The target is a head-tail adaptor protein from Marivivens, possibly a single domain of it, and the binder is an antibody Fv. Structures and outcomes alike are model predictions, so experiments might tell a different story.

Target sequence: MKAPVLNTPLTLQTRTRTPDDAGGYAEGWSDVATVWAAVDARASASGTSLRIMARNDVRPALHDRILSGGRTYTINAVADAQRGFLLCFAKEDT

Starting Fv: VH: QVQLQQPGAELVKPGASVKLSCKASGYNFERYSVHWVKQRPGHGLEWIGEIDPGTGKPNYNEKIQKKATLTADKSSSTAFMQLSSLTSEDSAVYYCARFVVDSGLDVWGAGTTVTVSS VL: DILLTQSPAILSVSPGERVSFSCRASQSVQRFLHWYQQRTNGSPRLLIKYISESVSGIPSRFSGSGSGTDFTLSINSVESEDIANYYCQQGLSDPLTFGSGTKLEIK

Folding the sequences together gives this model.
């Protein structure tokens, strides 16, 4: 079984929440990993969607963020792919 | 500190089973696969498989006889490997290791020495 | 399976010499080639990730190079603490595999 060409670096980020002094909290992002992936991008009227194939060493969570090329994408699905790989879908943030 | 803790030694009889533990601390256990590696004297390093702690799904080296069953317990942040039907060829040091995406397999347990003797 | 062939099996050098370790893959592992050090009675320690990327806490005398199927780990001035076995490992294709190792001896 041939491995896909994993030549696109992506930054996987997870949401952080820090209490503020007004009874709410400040939201931010922390880096989980740099992930080398095969990426298929599709444009639409609402922005770009990504189909991401990578090694399954780090598992993205729903609503994690991908930073790539100065753009951010929100993960909306994660599935197992062929053995040792995962498939991840994300949509560009508006 | 990121750590993986393993017991130092297990002495077992042929034909028995043993369950090895790998307790993680200092990181989000559910986000990173735990890998298991066997090392017999004179045989180098052999990848046994990995467990995804978030889903509980293992992935085994299909080129060797399956001796291992990999599991993970999220509540205790512990990965387990059960070795069954032990023979003298199963005497080895067994390491657990975490993949850190920025670093590869950079956190290793100290290893558990399994000795199978009659 | 991707076979990783390391040569030579034993390197014997004097302190202060430059030494190079060879790792050849039976097929492309892309950038997913990592190097480990294992001292006697110790666990493996990651030295170099993704062919040539540095690892925090590893002396700068260690470096890596190569591409695709041919890879080299180098120590630019060997020290006595570098006595160990050195392994390459591919993380691209299941089953993940290690090279057979090269033992470094200091004269």
């Amino acid at each position: 079984m041939k491995a896909p060409v994993l030549n696109t670096p992506l930054t996987l980020q997870t949401r952080t929440r820090t209490p503020d002094d007004a009874g709410g909290y400040a939201e931010g992002w922390s880096d989980v990993a740099t992930v080398w992936a095969a990426v298929d991008a599709r444009a639409s009227a609402s922005g770009t969607s990504l189909r991401i194939m990578a090694r399954n060493d780090v598992r993205p969570a729903l609503h994690d963020r991908i930073l790539s090329g100065g753009r951010t994408y929100t993960i909306n699905a994660v599935a197992d792919a062929q053995r040792g790989f995962l498939l991840c879908f994300a949509k560009e943030d508006t | 500190q990121v750590q993986l803790q393993q017991p130092g030694a297990e002495l077992v009889k042929p034909g028995a089973s043993v369950k090895l533990s790998c307790k993680a601390s200092g990181y989000n256990f559910e986000r990173y696969s735990v890998h298991w590696v066997k090392q017999r004297p004179g045989h180098g390093l052999e990848w046994i498989g990995e467990i995804d702690p978030g889903t509980g799904k293992p992935n085994y080296n299909e080129k060797i006889q399956k001796k291992a069953t990999l599991t993970a317990d999220k509540s205790s942040s512990t990965a387990f490997m059960q070795l069954s039907s032990l023979t003298s060829e199963d005497s080895a040091v067994y390491y657990c290791a975490r993949f850190v995406v920025d670093s590869g397999l950079d956190v290793w347990g100290a290893g558990t020495t399994v000795t199978v003797s009659s | 399976d991707i076979l990783l062939t390391q040569s030579p099996a034993i390197l014997s050098v004097s302190p202060g010499e430059r030494v190079s370790f060879s790792c050849r893959a039976s097929q492309s592992v892309q950038r997913f080639l990592h190097w480990y050090q294992q001292r006697t009675n110790g666990s493996p320690r990651l030295l170099i990730k993704y062919i040539s990327e540095s690892v925090s806490g590893i002396p700068s005398r260690f470096s890596g190079s190569g591409s695709g199927t041919d890879f080299t780990l180098s120590i630019n001035s060997v020290e006595s603490e570098d006595i160990a076995n050195y392994y390459c490992q591919q993380g691209l294709s299941d089953p993940l595999t290690f090279g057979s190792g090269t033992k470094l001896e200091i004269k």

Antibody residues carry the prefix VH or VL and are numbered sequentially along each chain; residues without a prefix belong to the target. The site centres on the stretch from Arg55 to Ala61, mostly loop and rich in charge. Around it lie strands bearing Val32, Ala33, Trp36 and Asp64, the N-terminal segment from Ala3 to Leu6, and the region of Asp80 and Arg83. Each round edits the best design so far, called the reference.

For the VH Asp102→Gln variant, predicted affinity improves. In CDR-H3, the aspartate hydrogen-bonds to the backbone of Thr34. Glutamine bonds instead to the backbone of Trp36 and lies against Val35 and Trp36, a nonpolar surface that probably suits a longer, neutral side chain. This variant becomes the reference.

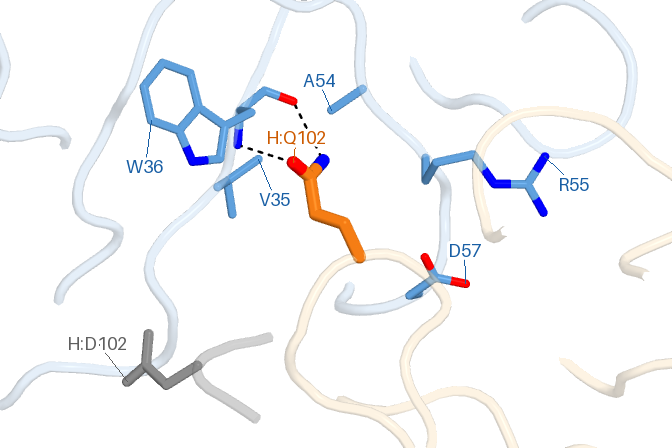
VH Asp102→Gln near Val35, Trp36 and Arg55, with the old side chain gray, the new one orange and target residues blue. Dashes in these pictures mark polar contacts in a single prediction; the discussion ignores those that don't recur across predictions.

Carrying VL Asp94→Phe, the binder underperforms the reference in predicted binding. This CDR-L3 aspartate forms a salt bridge with Arg55. The ring rests against Arg55, Arg83 and Gly84 but cannot offset their positive charge, and the bridge from VH Glu62 to Arg83 also disappears. Added packing seems a poor exchange for charge pairing here, and the edit is dropped.

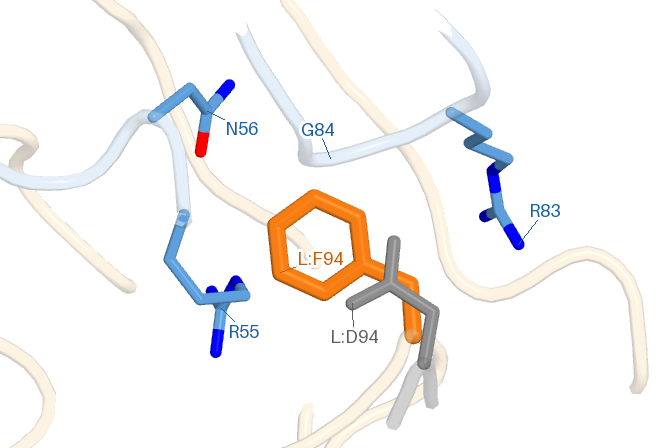
VL Asp94→Phe beside Arg55, Arg83 and Gly84.

Through VH Arg31→Lys, modelled affinity falls. Lysine in CDR-H1 keeps both the salt bridge to Asp64 and the hydrogen bonding to the Arg59 backbone, and even gains packing on Val32. The local contacts do not explain the decline, and arginine stays.

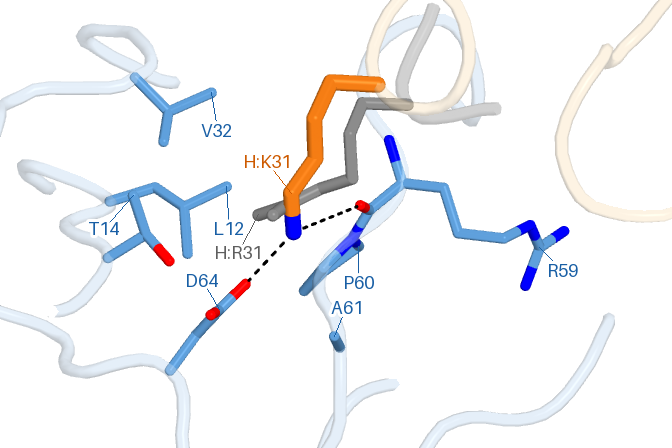
VH Arg31→Lys among Val32, Arg59 and Asp64.

For VH Ser33→Thr, computed affinity rises. Both residues hydrogen-bond to the backbones of Asn56 and Asp57, so the contacts offer no clear cause. Threonine's extra methyl group may fill space or steady CDR-H1 while preserving the hydroxyl. The edit joins the reference.

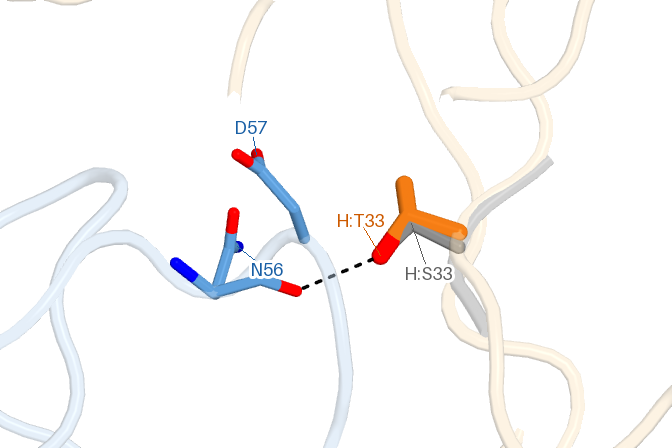
VH Ser33→Thr next to Asn56 and Asp57.

With VH Tyr32→Phe + VH Gln102→Tyr + VL Ser93→His, the binder is predicted to outperform the reference. VH Phe32 gives up a hydrogen bond to the Val32 backbone but extends its packing from Val58 to Val32 and Ala33, a nonpolar patch well matched to a bare ring. VH Tyr102 lies against Trp36 without the glutamine's backbone bond, while VL His93 only grazes Ala3 and Arg55. Better hydrophobic fit is a plausible cause, though no single edit can claim the gain. All three are carried forward.

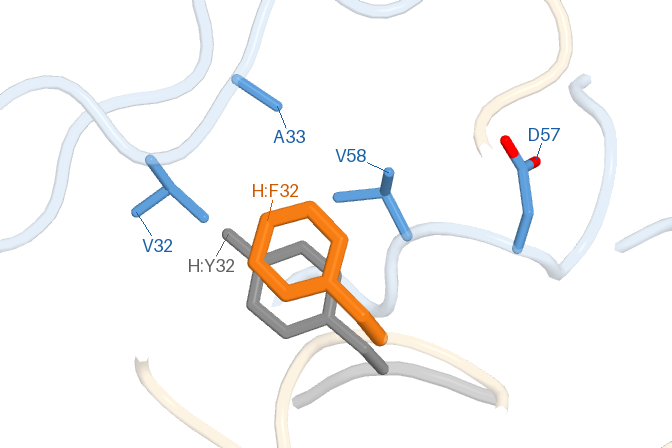
VH Tyr32→Phe facing Val32, Ala33 and Val58.

When VH Arg31→Lys is tried on this new reference, predicted affinity falls sharply. Here the arginine hydrogen-bonds to Thr14 and lies on Val32, besides engaging Arg59 and Asp64. Lysine keeps the salt bridge and main-chain pairing but loses Thr14, Val32 and some of the bonding to Arg59. Arginine's broad guanidinium group can serve several partners at once, which may be why charge alone falls short in both settings. The edit is set aside.

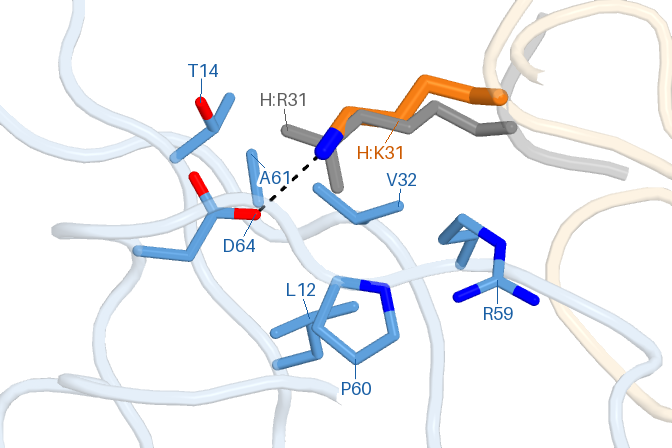
VH Arg31→Lys with Thr14, Val32, Arg59 and Asp64.

For VH Arg31→Tyr + VH Glu50→Asn + VL Asp94→Glu, computed affinity declines steeply. The edits remove the arginine that pairs with Asp64, alter the CDR-H2 partner of Asn56 and lengthen the acid that meets Arg55. The variant cannot be placed on the target with confidence, so its contacts are unknown and the cause cannot be assigned. The reference stands.

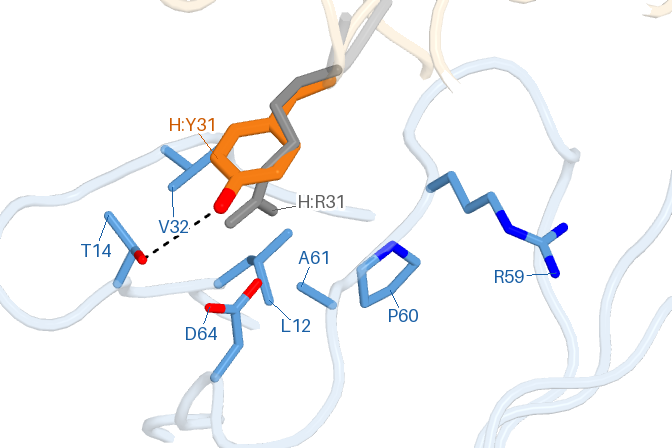
VH Arg31→Tyr in the vicinity of Thr14, Arg59 and Asp64.

Bearing VH Phe99→Arg, the binder falls far behind the reference in modelled binding. The CDR-H3 phenylalanine rests on Asp57. Arginine adds a salt bridge to that residue but brings its charge close to Arg55, and VH Phe32 loses touch with Val32 and Ala33. Repulsion and disturbed packing probably outweigh the new bridge, and phenylalanine is retained.

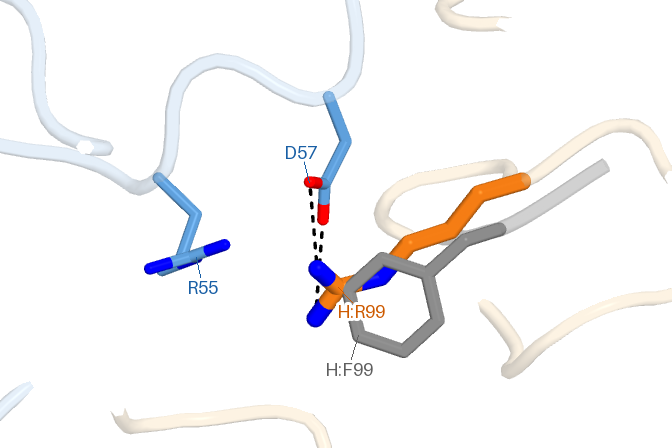
VH Phe99→Arg near Arg55 and Asp57.

Through VH Arg31→Lys + VH Phe32→Tyr + VH Val101→Asp, expected affinity drops greatly. The lysine again misses Thr14 and Val32, and the tyrosine trades packing on Val32 and Ala33 for a backbone hydrogen bond. VH Val101 lies on Arg55 and bonds through its main chain to Asp57, whereas aspartate finds no lasting partner, and the pose shifts. Since the lysine is very costly alone, the share of the other edits is unclear. None is kept.

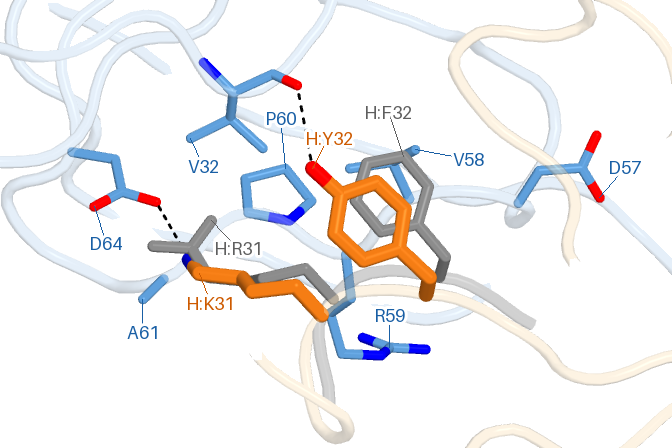
VH Arg31→Lys + VH Phe32→Tyr with Val32, Val58, Arg59 and Asp64.

For VL Tyr50→Lys, predicted affinity declines. The CDR-L2 tyrosine leans on Trp36, which lysine scarcely reaches. Either the lost ring contact or the added positive charge could be responsible. Tyrosine remains.

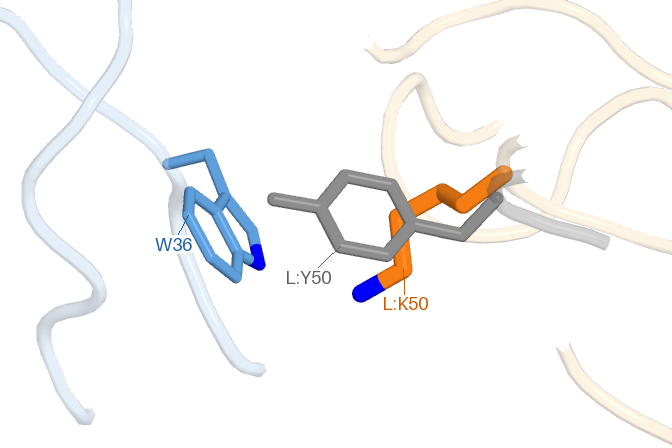
VL Tyr50→Lys beside Trp36.

With VH Lys57→Ile + VH Phe99→Ile + VL Tyr50→Trp, the binder is computed to bind far less well than the reference. VH Ile57 forfeits the salt bridge to Asp80, and VH Ile99 only brushes Asp57. VL Trp50 reaches Thr34 as well as Trp36, but any benefit is apparently swamped by the losses elsewhere. The set is discarded.

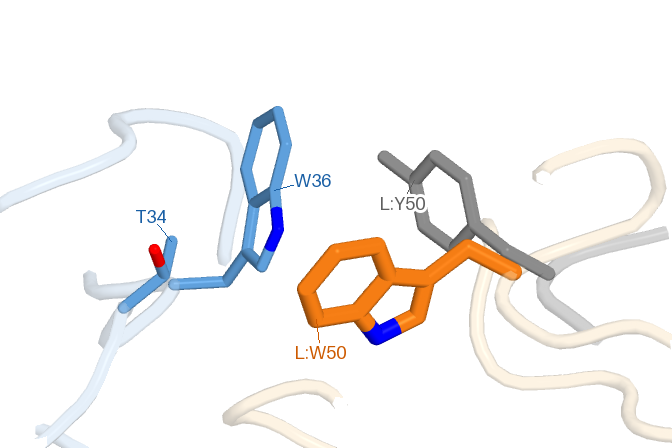
VL Tyr50→Trp near Thr34 and Trp36.

Through VL Gly91→Ser, modelled affinity falls. The CDR-L3 glycine has only slight contact with Arg55, while serine makes a main-chain hydrogen bond to it. However, VH Phe99, VH Val100 and VH Val101 lose their packing on Asp57, Val58 and Arg55, respectively. Even a small side chain here may unsettle CDR-H3, so glycine stays.

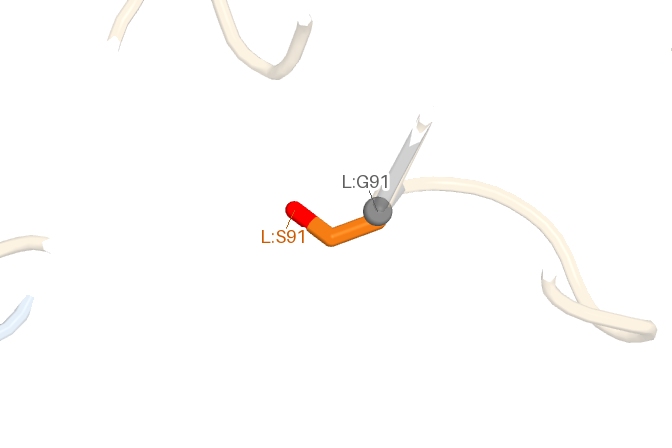
VL Gly91→Ser, with no target residue close enough to be drawn.

For VH Thr33→Val + VL Gly91→Arg + VL Leu92→Arg, predicted affinity declines markedly. The valine preserves threonine's contacts with Asp57. VL Arg91 forms a salt bridge to Asp57 but sits near the like charge of Arg55, echoing VH Arg99. VL Arg92 keeps Leu6 and bonds to the Pro4 backbone, yet loses the leucine's packing on Ala3 and main-chain bond to Arg55. Excess positive charge is a likely, though unisolated, cause, and the reference is unchanged.

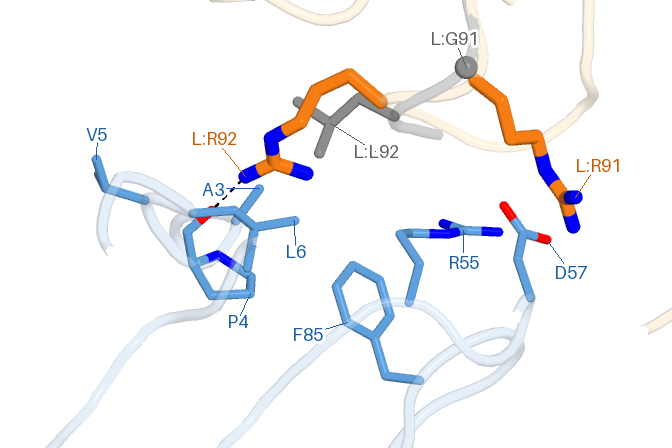
VL Gly91→Arg + VL Leu92→Arg with Pro4, Leu6, Arg55 and Asp57.

Carrying VL Tyr50→Val, the binder roughly matches the reference in predicted binding. Valine makes no stable contact with the target, while VL Arg31 moves onto Trp36, as it does in the lysine variant. The ring therefore appears dispensable, and the earlier decline more likely reflects lysine's own properties, perhaps its charge. With no clear gain, tyrosine is kept.

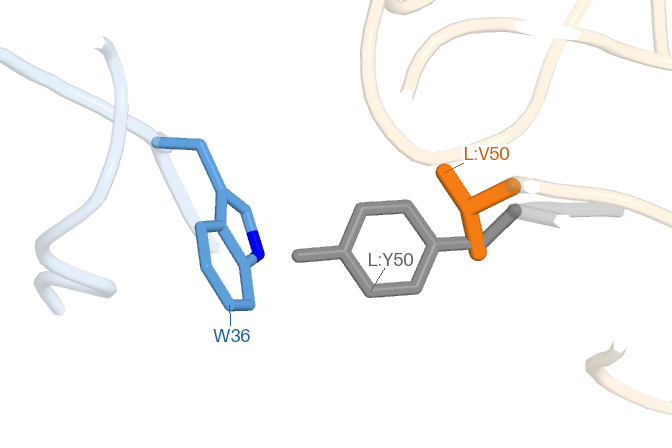
VL Tyr50→Val near Trp36.

Through VH Phe32→Tyr + VH Thr33→Ser + VH Tyr102→Asp, computed affinity falls a long way. These edits restore the starting VH. Hydrogen bonds to the Asn56 and Thr34 backbones return, but the ring at VH position 32 rests only on Val58, and VH position 102 leaves Trp36. VL His93 is still present, which suggests that it cannot sustain the earlier gains alone. The reversions are rejected.

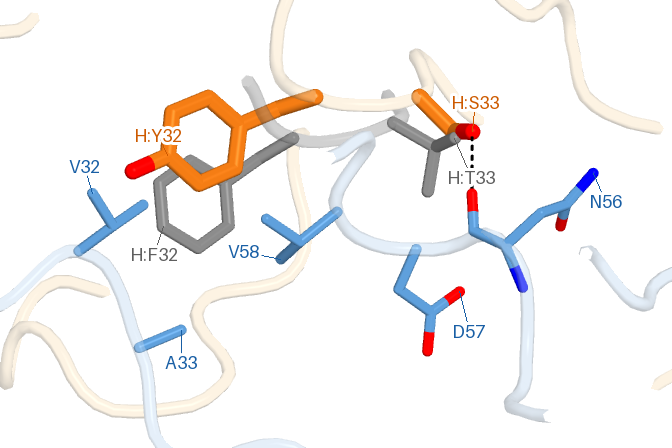
VH Phe32→Tyr + VH Thr33→Ser facing Val32, Ala33, Asn56, Asp57 and Val58.

For VH Phe32→Leu + VL Phe32→Asn + VL Leu92→Ile, predicted affinity drops heavily. VH Leu32 retains only Val58, and VL Asn32 in CDR-L1 abandons the ring's contacts with Leu6 and Trp36. VL Ile92 keeps Leu6 and the main-chain bond to Arg55, exchanging Ala3 for packing on Arg55 and Phe85. Loss of the aromatic rings is the likeliest explanation, although the edits are not separated. None is adopted.

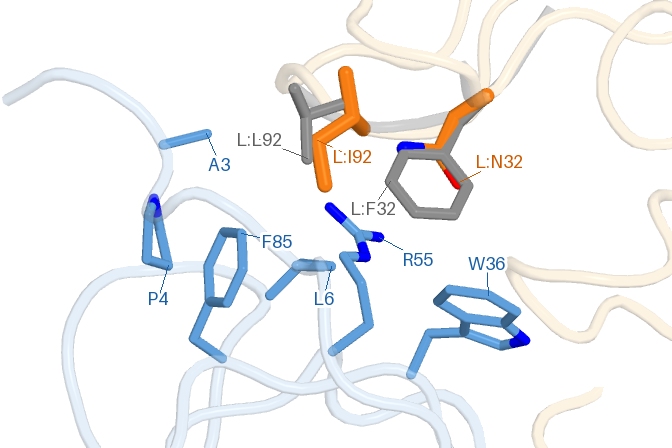
VL Phe32→Asn + VL Leu92→Ile among Ala3, Leu6, Trp36, Arg55 and Phe85.

The best design overall is the one from the fifth round, which differs from the start by VH Tyr32→Phe + VH Ser33→Thr + VH Asp102→Tyr + VL Ser93→His. It is predicted to bind far better than the starting Fv, with a confidently modelled interface.

Final Fv: VH: QVQLQQPGAELVKPGASVKLSCKASGYNFERFTVHWVKQRPGHGLEWIGEIDPGTGKPNYNEKIQKKATLTADKSSSTAFMQLSSLTSEDSAVYYCARFVVYSGLDVWGAGTTVTVSS VL: DILLTQSPAILSVSPGERVSFSCRASQSVQRFLHWYQQRTNGSPRLLIKYISESVSGIPSRFSGSGSGTDFTLSINSVESEDIANYYCQQGLHDPLTFGSGTKLEIK

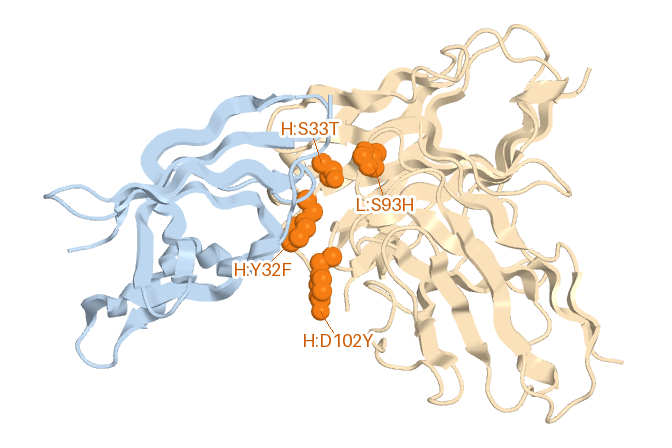
The final complex, with the target pale blue, the binder pale orange and side chains that differ from the start as orange spheres.

Against this target, the predictions favor specific charge pairs combined with close nonpolar packing. The clearest preferences, from single edits, are arginine at VH 31 for Asp64 and its neighbours, aspartate at VL 94 for Arg55, threonine at VH 33 and phenylalanine at VH 99 against Asp57, glycine at VL 91, and a neutral residue at VH 102 against Trp36. Combined edits give softer support to tyrosine at VH 102, phenylalanine at VH 32 over Val32, Ala33 and Val58, phenylalanine at VL 32 against Leu6 and Trp36, and lysine at VH 57 for Asp80. VL 50 accepts tyrosine or valine. The predictions disfavor lysine at VH 31 or VL 50, a ring in place of the acid at VL 94, and new positive charge that reaches Asp57 at the price of approaching Arg55.